Side-chain requirements for a nanobody against Dehalococcoides HicA

The site on the toxin HicA from Dehalococcoides mixes charge with nonpolar surface. Arginines project from a strand and a helix, while valine, methionine and proline lie exposed nearby. A binder must cover these greasy groups without leaving buried charges unpaired.

Target sequence: MSIEKLINQIKANPNKVTEADCDKLLIASGYELRRSAGSHKVYHKANSMPITIISPKSSKYVRPEYVERMTKMLKLGE

Starting nanobody (VHH): QVQLQESGGGLVQAGGSLRLSCAASGSISSIEMAGWYRQAPGKQRELVAVIEGDWTWYADSVKGRFTISRDNAKNTVYLQMDSLRPEDTAVYYCNAELERSRGIQYWGQGTQVTVSS

The predicted pose of the binder on its target:
């Protein structure tokens, strides 16, 4: 799946975004996964604030507020 | 209500040092990550230092002169600024995200740093 297609899917349904979706997009955007503890993952990139991704244990989906922060930080259009 | 309070700015001669503080209050959550930005008159705000866990990052213009650090007991982030230059003159802002804040970012009011030649 292309990054553009992934971006469109994330924007269309931010409640059904997996950690794998976020990882793919963040790595494509130049971030590295630097910390991972259970459901809590933190990505780093030079000259940028870090991005946190959190999923509840009972769900494969990232909490939507973290998806929203990620999309704002990556400037994924409005 | 979470508030970030910056302090430690002022006037200093070139070659001098200042230590900025950014203290979080109004929440039981610790600072998860923080960054220091600066904005000089007529310039865009720029990120100069970042801390998250053991990871730090510095802009090339300040690397080797500025050190970001954290005191977990005081829920405070610091920017130690050494070998200051006139071009470091700016309003310095802290930006932070707290643990479990659901991605909310907070900003301080800014503190003026003026470096005279």
């Amino acid at each position: 799946m292309s990054i553009e297609k992934l971006i469109n899917q994330i924007k269309a349904n931010p409640n059904k975004v997996t950690e794998a979706d976020c990882d793919k997009l963040l790595i494509a955007s130049g971030y590295e996964l630097r910390r991972s503890a259970g459901s809590h993952k933190v990505y780093h990139k030079a000259n940028s604030m870090p991005i946190t991704i959190i999923s509840p244990k009972s769900s494969k989906y990232v909490r939507p507020e973290y998806v929203e922060r990620m999309t704002k930080m990556l400037k994924l259009g409005e | 209500q979470v508030q970030l309070q910056e302090s430690g700015g002022g006037l200093v001669q070139a070659g001098g040092s200042l230590r900025l503080s950014c203290a979080a209050s109004g929440s039981i959550s610790s600072i998860e990550m923080a960054g220091w930005y600066r904005q000089a008159p007529g310039k865009q705000r720029e990120l100069v230092a970042v801390i998250e866990g053991d990871w730090t990052w510095y802009a090339d213009s300040v690397k080797g002169r500025f050190t970001i650090s954290r005191d977990n007991a005081k829920n405070t982030v610091y920017l130690q600024m050494d070998s200051l230059r006139p071009e470091d003159t700016a309003v310095y802002y802290c930006n932070a995200e707290l643990e479990r804040s659901r991605g909310i970012q907070y900003w301080g009011q800014g503190t003026q740093v003026t470096v005279s030649s």

Numbering is sequential along each chain, not by an antibody scheme. Mutated residues belong to the binder, and the residues they contact belong to the target. All structures and outcomes are computed, with nothing measured in the laboratory. Each candidate is made from, and compared with, the best design so far, called the incumbent.

1. The first candidate changes glutamate 32 to leucine, glutamate 97 to methionine and serine 101 to glutamate. Glu32 hydrogen-bonds to target His40 and Thr52, Glu97 forms a salt bridge with Arg69, and Ser101 grazes Tyr66. Carrying these mutations, the binder is predicted to be severely impaired. No reliable pose emerges, possibly because nonpolar replacements cannot supply the lost polar bonds.

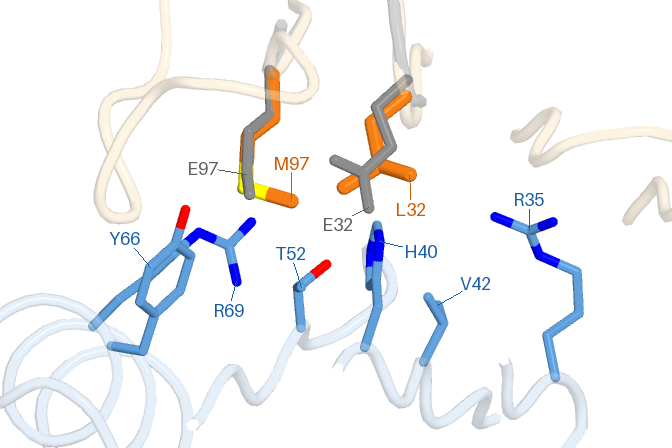
Glutamate 97 to methionine and glutamate 32 to leucine are overlaid on the earlier pose near target His40, Thr52 and Arg69, with old side chains gray, new ones orange and target residues blue. Only one of the repeated predictions is pictured each time, with dashes for its possible hydrogen bonds; the text counts only contacts that most of the models share.

2. Valine 50 to proline, glutamate 52 to threonine and arginine 102 to leucine come together. Val50 lies against target Met49 and Pro50. Glu52 pairs with Arg35, hydrogen-bonds to His44 and touches target Val42 and Pro50. Arg102 pairs with Glu65 and bonds through its backbone to Tyr66, but sits near the like-charged Arg63. The predicted consequence is a gain, and this candidate becomes the incumbent. The proline and threonine keep their predecessors' nonpolar contacts, Leu102 rests on Tyr66 and Arg69, and binder Asp54 takes over the Arg35 salt bridge. Shedding charge over nonpolar surface may help, although no mutation is isolated.

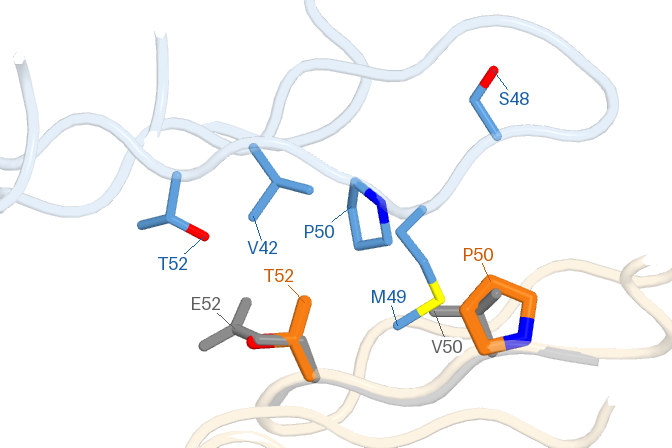
Glutamate 52 to threonine and valine 50 to proline appear near target Val42, Met49 and Pro50, with the old binder overlaid on the new pose.

3. Alanine 34 to leucine accompanies glycine 103 to asparagine. Ala34 brushes Met49, and the Gly103 backbone hydrogen-bonds to Lys72. Together they hurt predicted binding badly. The complex cannot be modelled with confidence, perhaps because one of these small positions lacks room for more bulk.

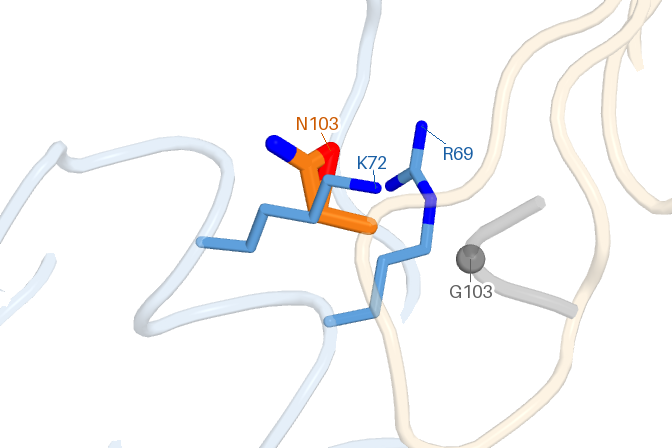
Glycine 103 to asparagine is overlaid on the earlier pose beside target Arg69 and Lys72.

4. Tryptophan 55 to glutamine accompanies glycine 103 to alanine. Trp55 covers target Arg34, Arg35, Val42, His44 and Pro50, while Gly103 bonds to Lys72. Predicted affinity is heavily compromised. Gln55 reaches only Arg35, and Ala103 touches Arg69 and Lys72 without the hydrogen bond. Binder Trp57 also leaves Ala46 and Asn47. Losing a broad ring over the target's strands is a likely contributor.

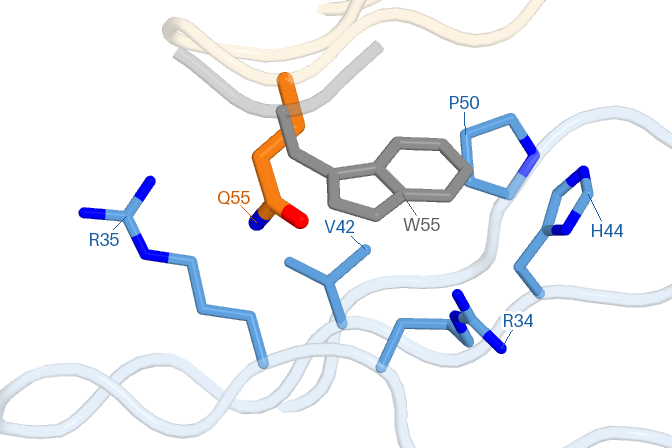
Tryptophan 55 to glutamine is shown with target Arg34, Arg35, Val42, His44 and Pro50.

5. Methionine 33 to isoleucine accompanies aspartate 54 to glycine. Met33 leans on Arg69, and Asp54 pairs with Arg35. The candidate is expected to bind about as tightly, so the incumbent stays. Ile33 contacts target Pro50 and Arg69, while Gly54 scarcely reaches Arg35. Either the salt bridge contributes little or the isoleucine offsets its loss.

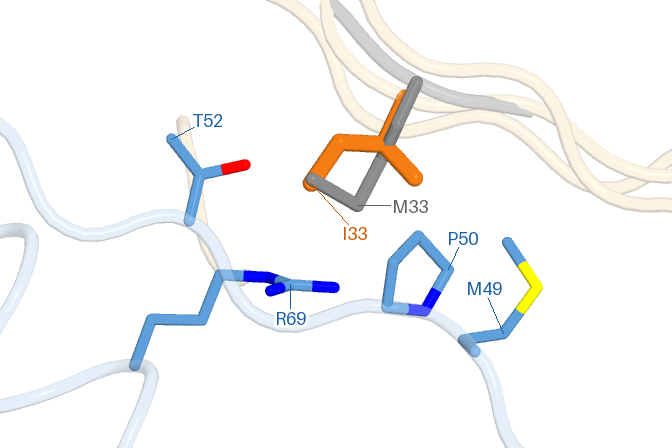
Methionine 33 to isoleucine is shown with target Met49, Pro50 and Arg69.

6. Tryptophan 57 to arginine accompanies leucine 102 to valine. Trp57 spans His44, Ala46 and Asn47, and Leu102 contacts Tyr66 and Arg69. Relative to the incumbent, predicted binding is greatly impaired. Arg57 keeps only His44 and brings positive charge close to Arg34, while the shorter Val102 loses Tyr66. Repulsion and reduced coverage may both matter.

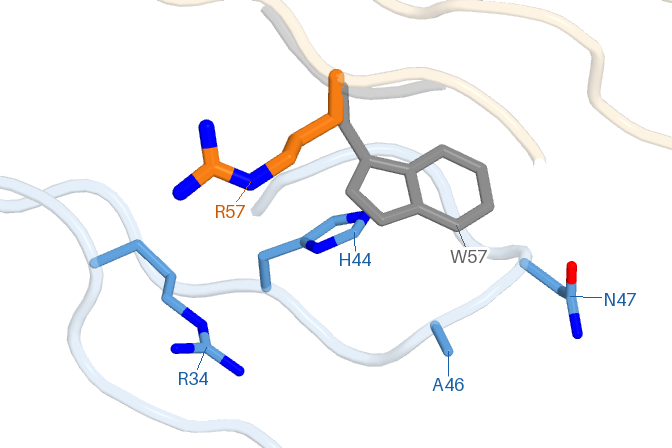
Tryptophan 57 to arginine is shown with target Arg34, His44, Ala46 and Asn47.

7. Proline 50 to arginine accompanies tryptophan 57 to phenylalanine. The proline sits on target Met49 and Pro50, and the tryptophan on His44, Ala46 and Asn47. The computed result is a large loss. No dependable pose is found. A long, charged arginine probably suits this nonpolar patch poorly, though the smaller ring may contribute.

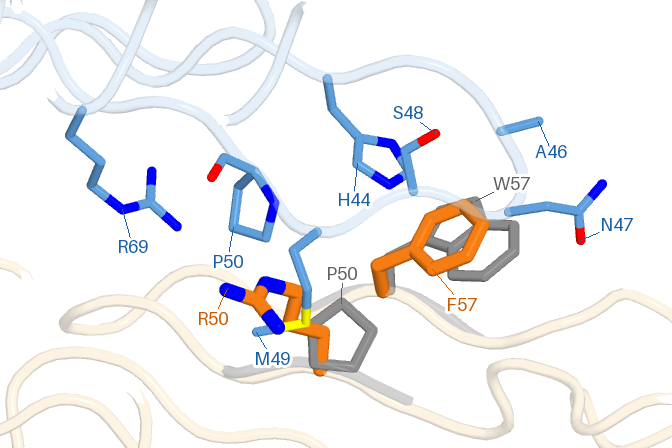
Proline 50 to arginine and tryptophan 57 to phenylalanine are overlaid on the earlier pose near target His44, Asn47, Met49 and Pro50.

8. This candidate changes proline 50 to asparagine, threonine 52 to tryptophan and aspartate 54 to leucine. The proline and threonine cover target Val42, Met49 and Pro50, and the aspartate pairs with Arg35. The set is predicted to hurt binding severely. Its placement is uncertain, but crowding by tryptophan or burial of a polar amide could be responsible.

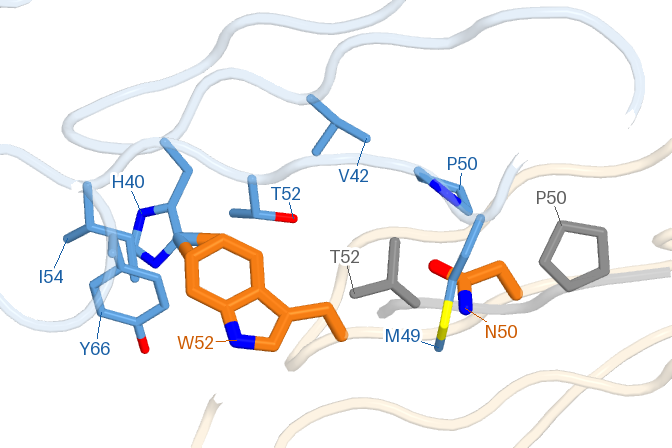
Threonine 52 to tryptophan and proline 50 to asparagine are shown near target Val42, Met49, Pro50 and Thr52.

9. Tryptophan 55 to phenylalanine accompanies leucine 98 to phenylalanine. Trp55 lies across target Arg34, Arg35, Val42, His44 and Pro50, whereas Leu98 has no steady contact. Predicted affinity improves, and both mutations are carried forward. Phe55 retains the same partners, and Phe98 stays clear of the target. Binder Met33 gains target Pro50, and Leu102 gains Glu65. The smaller ring may seat better, or Phe98 may shape the CDR3 loop.

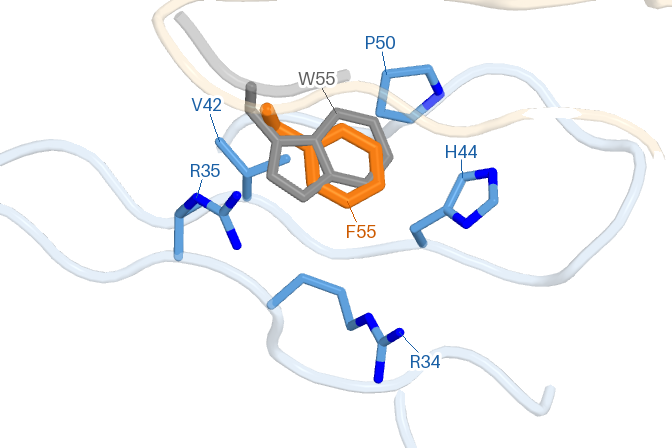
Tryptophan 55 to phenylalanine is shown with target Arg34, Arg35, Val42, His44 and Pro50.

10. Proline 50 to valine accompanies leucine 102 to glycine. The proline touches target Met49 and Pro50, and the leucine Glu65, Tyr66 and Arg69. The candidate is expected to bind far less tightly. It has no trustworthy pose. Valine fits position 50 in the starting design, so suspicion falls more on glycine, which offers the target helix no side chain.

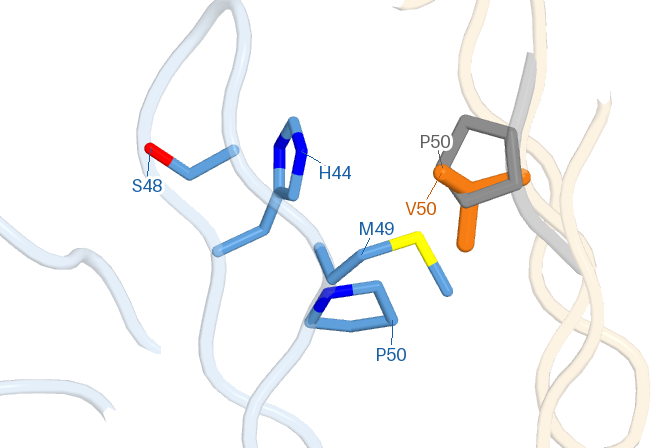
Proline 50 to valine is overlaid on the earlier pose near target Ser48, Met49 and Pro50.

11. Alanine 34 to proline accompanies aspartate 54 to asparagine. Ala34 grazes Met49, and Asp54 pairs with Arg35. Carrying both, the binder is strongly impaired in predicted binding. No convincing complex forms. Since candidate 5 tolerates losing the salt bridge, distortion of the binder's backbone by proline seems the likelier cause.

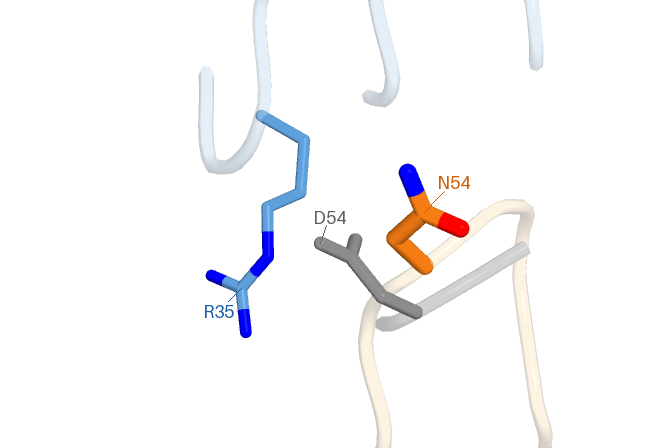
Aspartate 54 to asparagine is overlaid on the earlier pose beside target Arg35.

12. This candidate changes phenylalanine 55 to serine, asparagine 95 to aspartate and leucine 102 to phenylalanine. Phe55 covers the patch around Arg35 and Val42, Asn95 brushes Met49, and Leu102 meets Glu65, Tyr66 and Arg69. The predicted consequence is a large loss. The pose is unresolved. Removing the ring at 55 is a plausible cause, consistent with candidate 4.

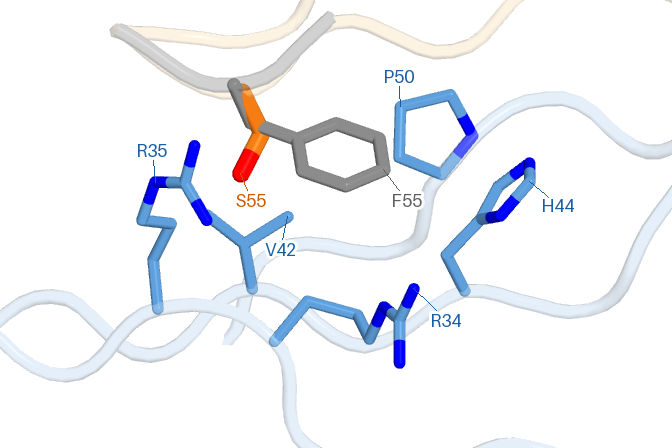
Phenylalanine 55 to serine is overlaid on the earlier pose near target Arg35, Val42 and His44.

13. Alanine 34 to threonine, threonine 52 to serine and leucine 102 to phenylalanine come together. The alanine grazes Met49, the threonine contacts target Val42 and Pro50, and the leucine Glu65, Tyr66 and Arg69. These mutations hurt modelled binding greatly. Thr34 still only grazes Met49, Ser52 loses Val42 and barely reaches target Pro50 and Thr52, and Phe102 loses Arg69. Packing probably suffers at both patches, partly because serine lacks threonine's methyl group.

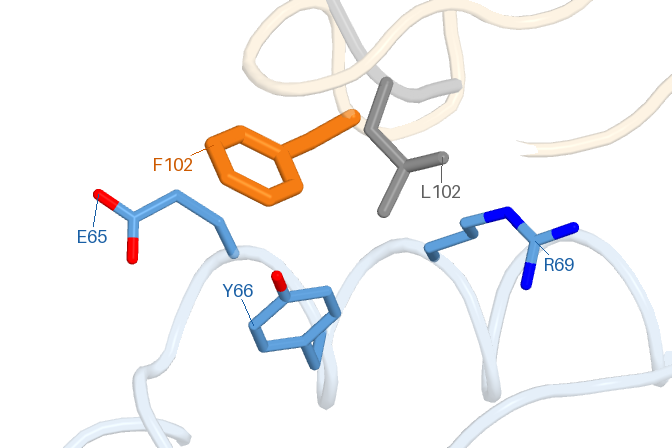
Leucine 102 to phenylalanine is shown with target Glu65, Tyr66 and Arg69.

14. Proline 50 to asparagine accompanies threonine 52 to asparagine. Between them, the original residues cover target Val42, Met49 and Pro50. Predicted affinity is severely compromised. No pose is credible, perhaps because amides give up water here without finding adequate hydrogen-bond partners.

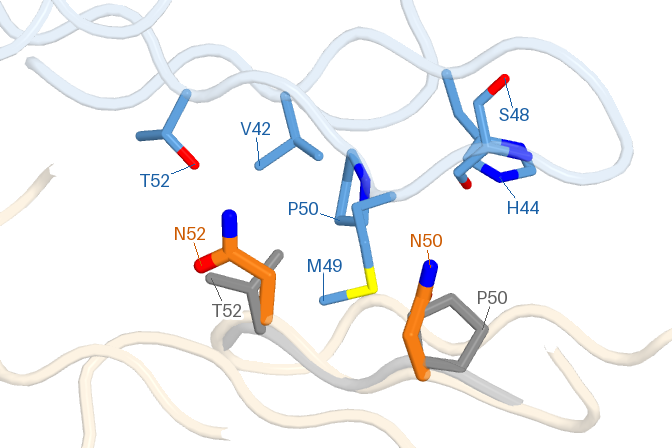
Proline 50 to asparagine and threonine 52 to asparagine are overlaid on the earlier pose near target Val42, Met49 and Pro50.

15. Methionine 33 to valine accompanies glutamate 99 to proline. Met33 touches target Met49, Pro50 and Arg69, while Glu99 makes no lasting contact. The candidate is expected to bind more tightly and becomes the incumbent. Val33 keeps only target Pro50, and Pro99 remains off the interface. The contacts do not explain the gain, although proline may stiffen CDR3 in a useful shape.

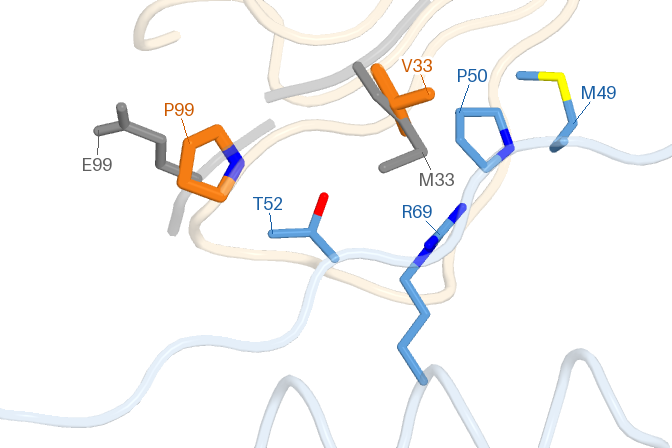
Methionine 33 to valine and glutamate 99 to proline are shown near target Met49, Pro50 and Arg69.

16. Threonine 52 to asparagine accompanies tryptophan 57 to valine. The threonine rests on target Val42 and Pro50, and the tryptophan on His44, Ala46 and Asn47. Against the incumbent, predicted binding is greatly impaired. Asn52 hydrogen-bonds to target Thr52 but loses Val42, and Val57 reaches only His44. Binder Glu32 and Leu47 also lose packing. The new bond apparently cannot repay the lost coverage.

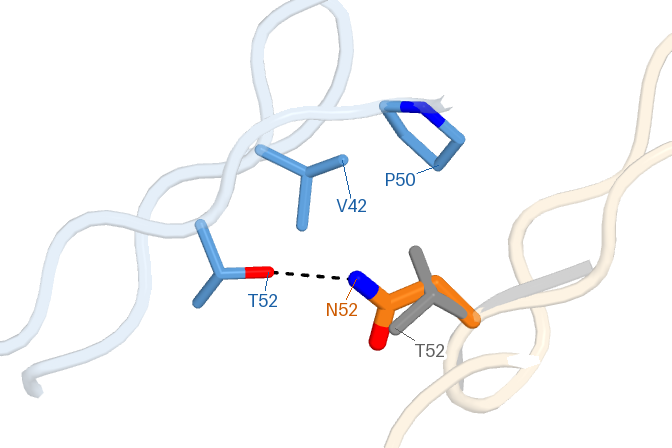
Threonine 52 to asparagine is shown with target Val42, Pro50 and Thr52.

17. Tryptophan 57 to valine accompanies asparagine 95 to histidine. Trp57 spans His44, Ala46 and Asn47, and Asn95 brushes Met49. The computed effect is a large loss. Val57 holds only His44, and His95 still just brushes Met49. Binder Val33 loses target Pro50, and Leu47 loses Asn47. Together with candidate 16, this suggests that valine is too short to hold the target's loop.

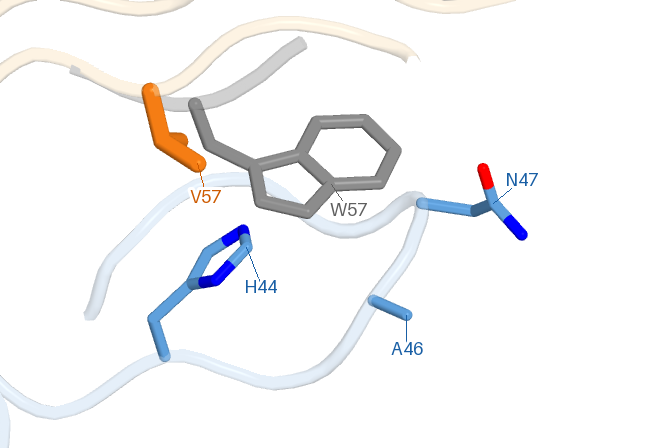
Tryptophan 57 to valine is shown with target His44, Ala46 and Asn47.

18. Glutamate 32 to isoleucine accompanies phenylalanine 55 to leucine. Glu32 touches and hydrogen-bonds to Tyr66, and Phe55 covers target Arg34, Arg35, Val42, His44 and Pro50. The pair hurts predicted binding. Ile32 makes no steady contact, and Leu55 retains only Arg35 and Val42. Binder Trp57 leaves Ala46 and Asn47 for the vacated surface, which may partly compensate for the missing ring.

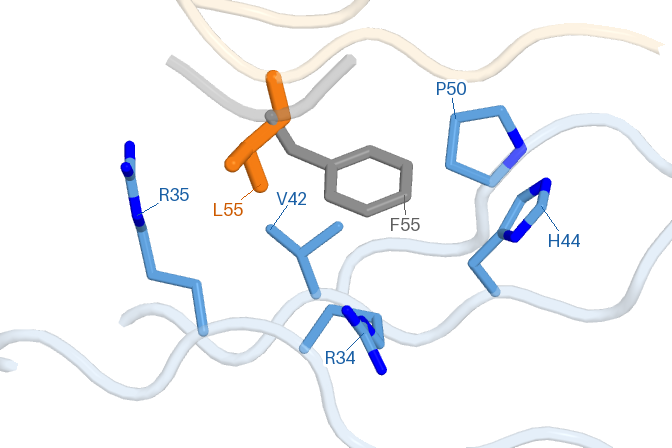
Phenylalanine 55 to leucine is shown with target Arg34, Arg35, Val42, His44 and Pro50.

19. Valine 33 to methionine accompanies leucine 102 to arginine. The valine touches target Pro50, and the leucine Glu65, Tyr66 and Arg69. Predicted affinity is essentially unaltered, and the incumbent stays. Met33 regains Met49 and Arg69. Arg102 forms salt bridges with Glu65 and Glu68 and a backbone bond to Lys72, while binder Arg100 nears the like-charged Arg63. Charge pairing may roughly substitute for leucine's packing.

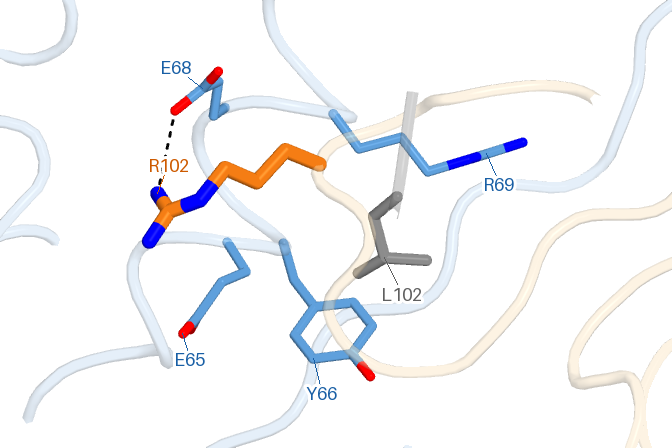
Leucine 102 to arginine is shown with target Glu65, Tyr66, Glu68 and Arg69.

The best design is candidate 15, which accumulates the mutations of candidates 2, 9 and 15. Its interface is confidently modelled, and it is predicted to bind far better than the start.

Final sequence: QVQLQESGGGLVQAGGSLRLSCAASGSISSIEVAGWYRQAPGKQRELVAPITGDFTWYADSVKGRFTISRDNAKNTVYLQMDSLRPEDTAVYYCNAEFPRSLGIQYWGQGTQVTVSS

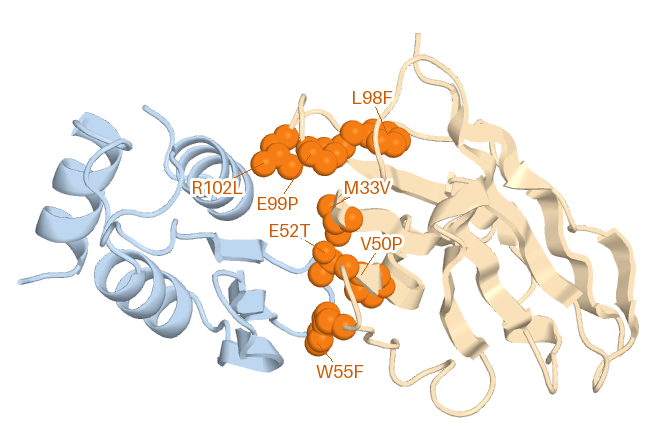
The final complex is shown with the target pale blue, the binder pale orange and the side chains that differ from the start as orange spheres.

Because mutations come in groups, individual preferences remain inferences. The predictions favor compact, largely nonpolar binder residues over target Val42, Met49 and Pro50: valine at 33, proline at 50 and threonine at 52, supported by framework Tyr37 and Leu47. They also favor aromatic rings, with phenylalanine at 55 across the strands and tryptophan at 57 reaching from target His44 to Asn47.

At the target helix, binder position 102 suits leucine for packing or arginine for salt bridges. Binder Glu32 bonds to target Tyr66 and binder Glu97 pairs with target Arg69, and both appear worth keeping, whereas the bridge from binder Asp54 seems less critical. Proline at 99 and phenylalanine at 98 accompany predicted gains without steady target contact. The predictions argue against enlarging binder Ala34 or Gly103, placing amides or bulky side chains at 50 and 52, removing the rings at 55 and 57, shortening 102, or bringing positive charge near target Arg34.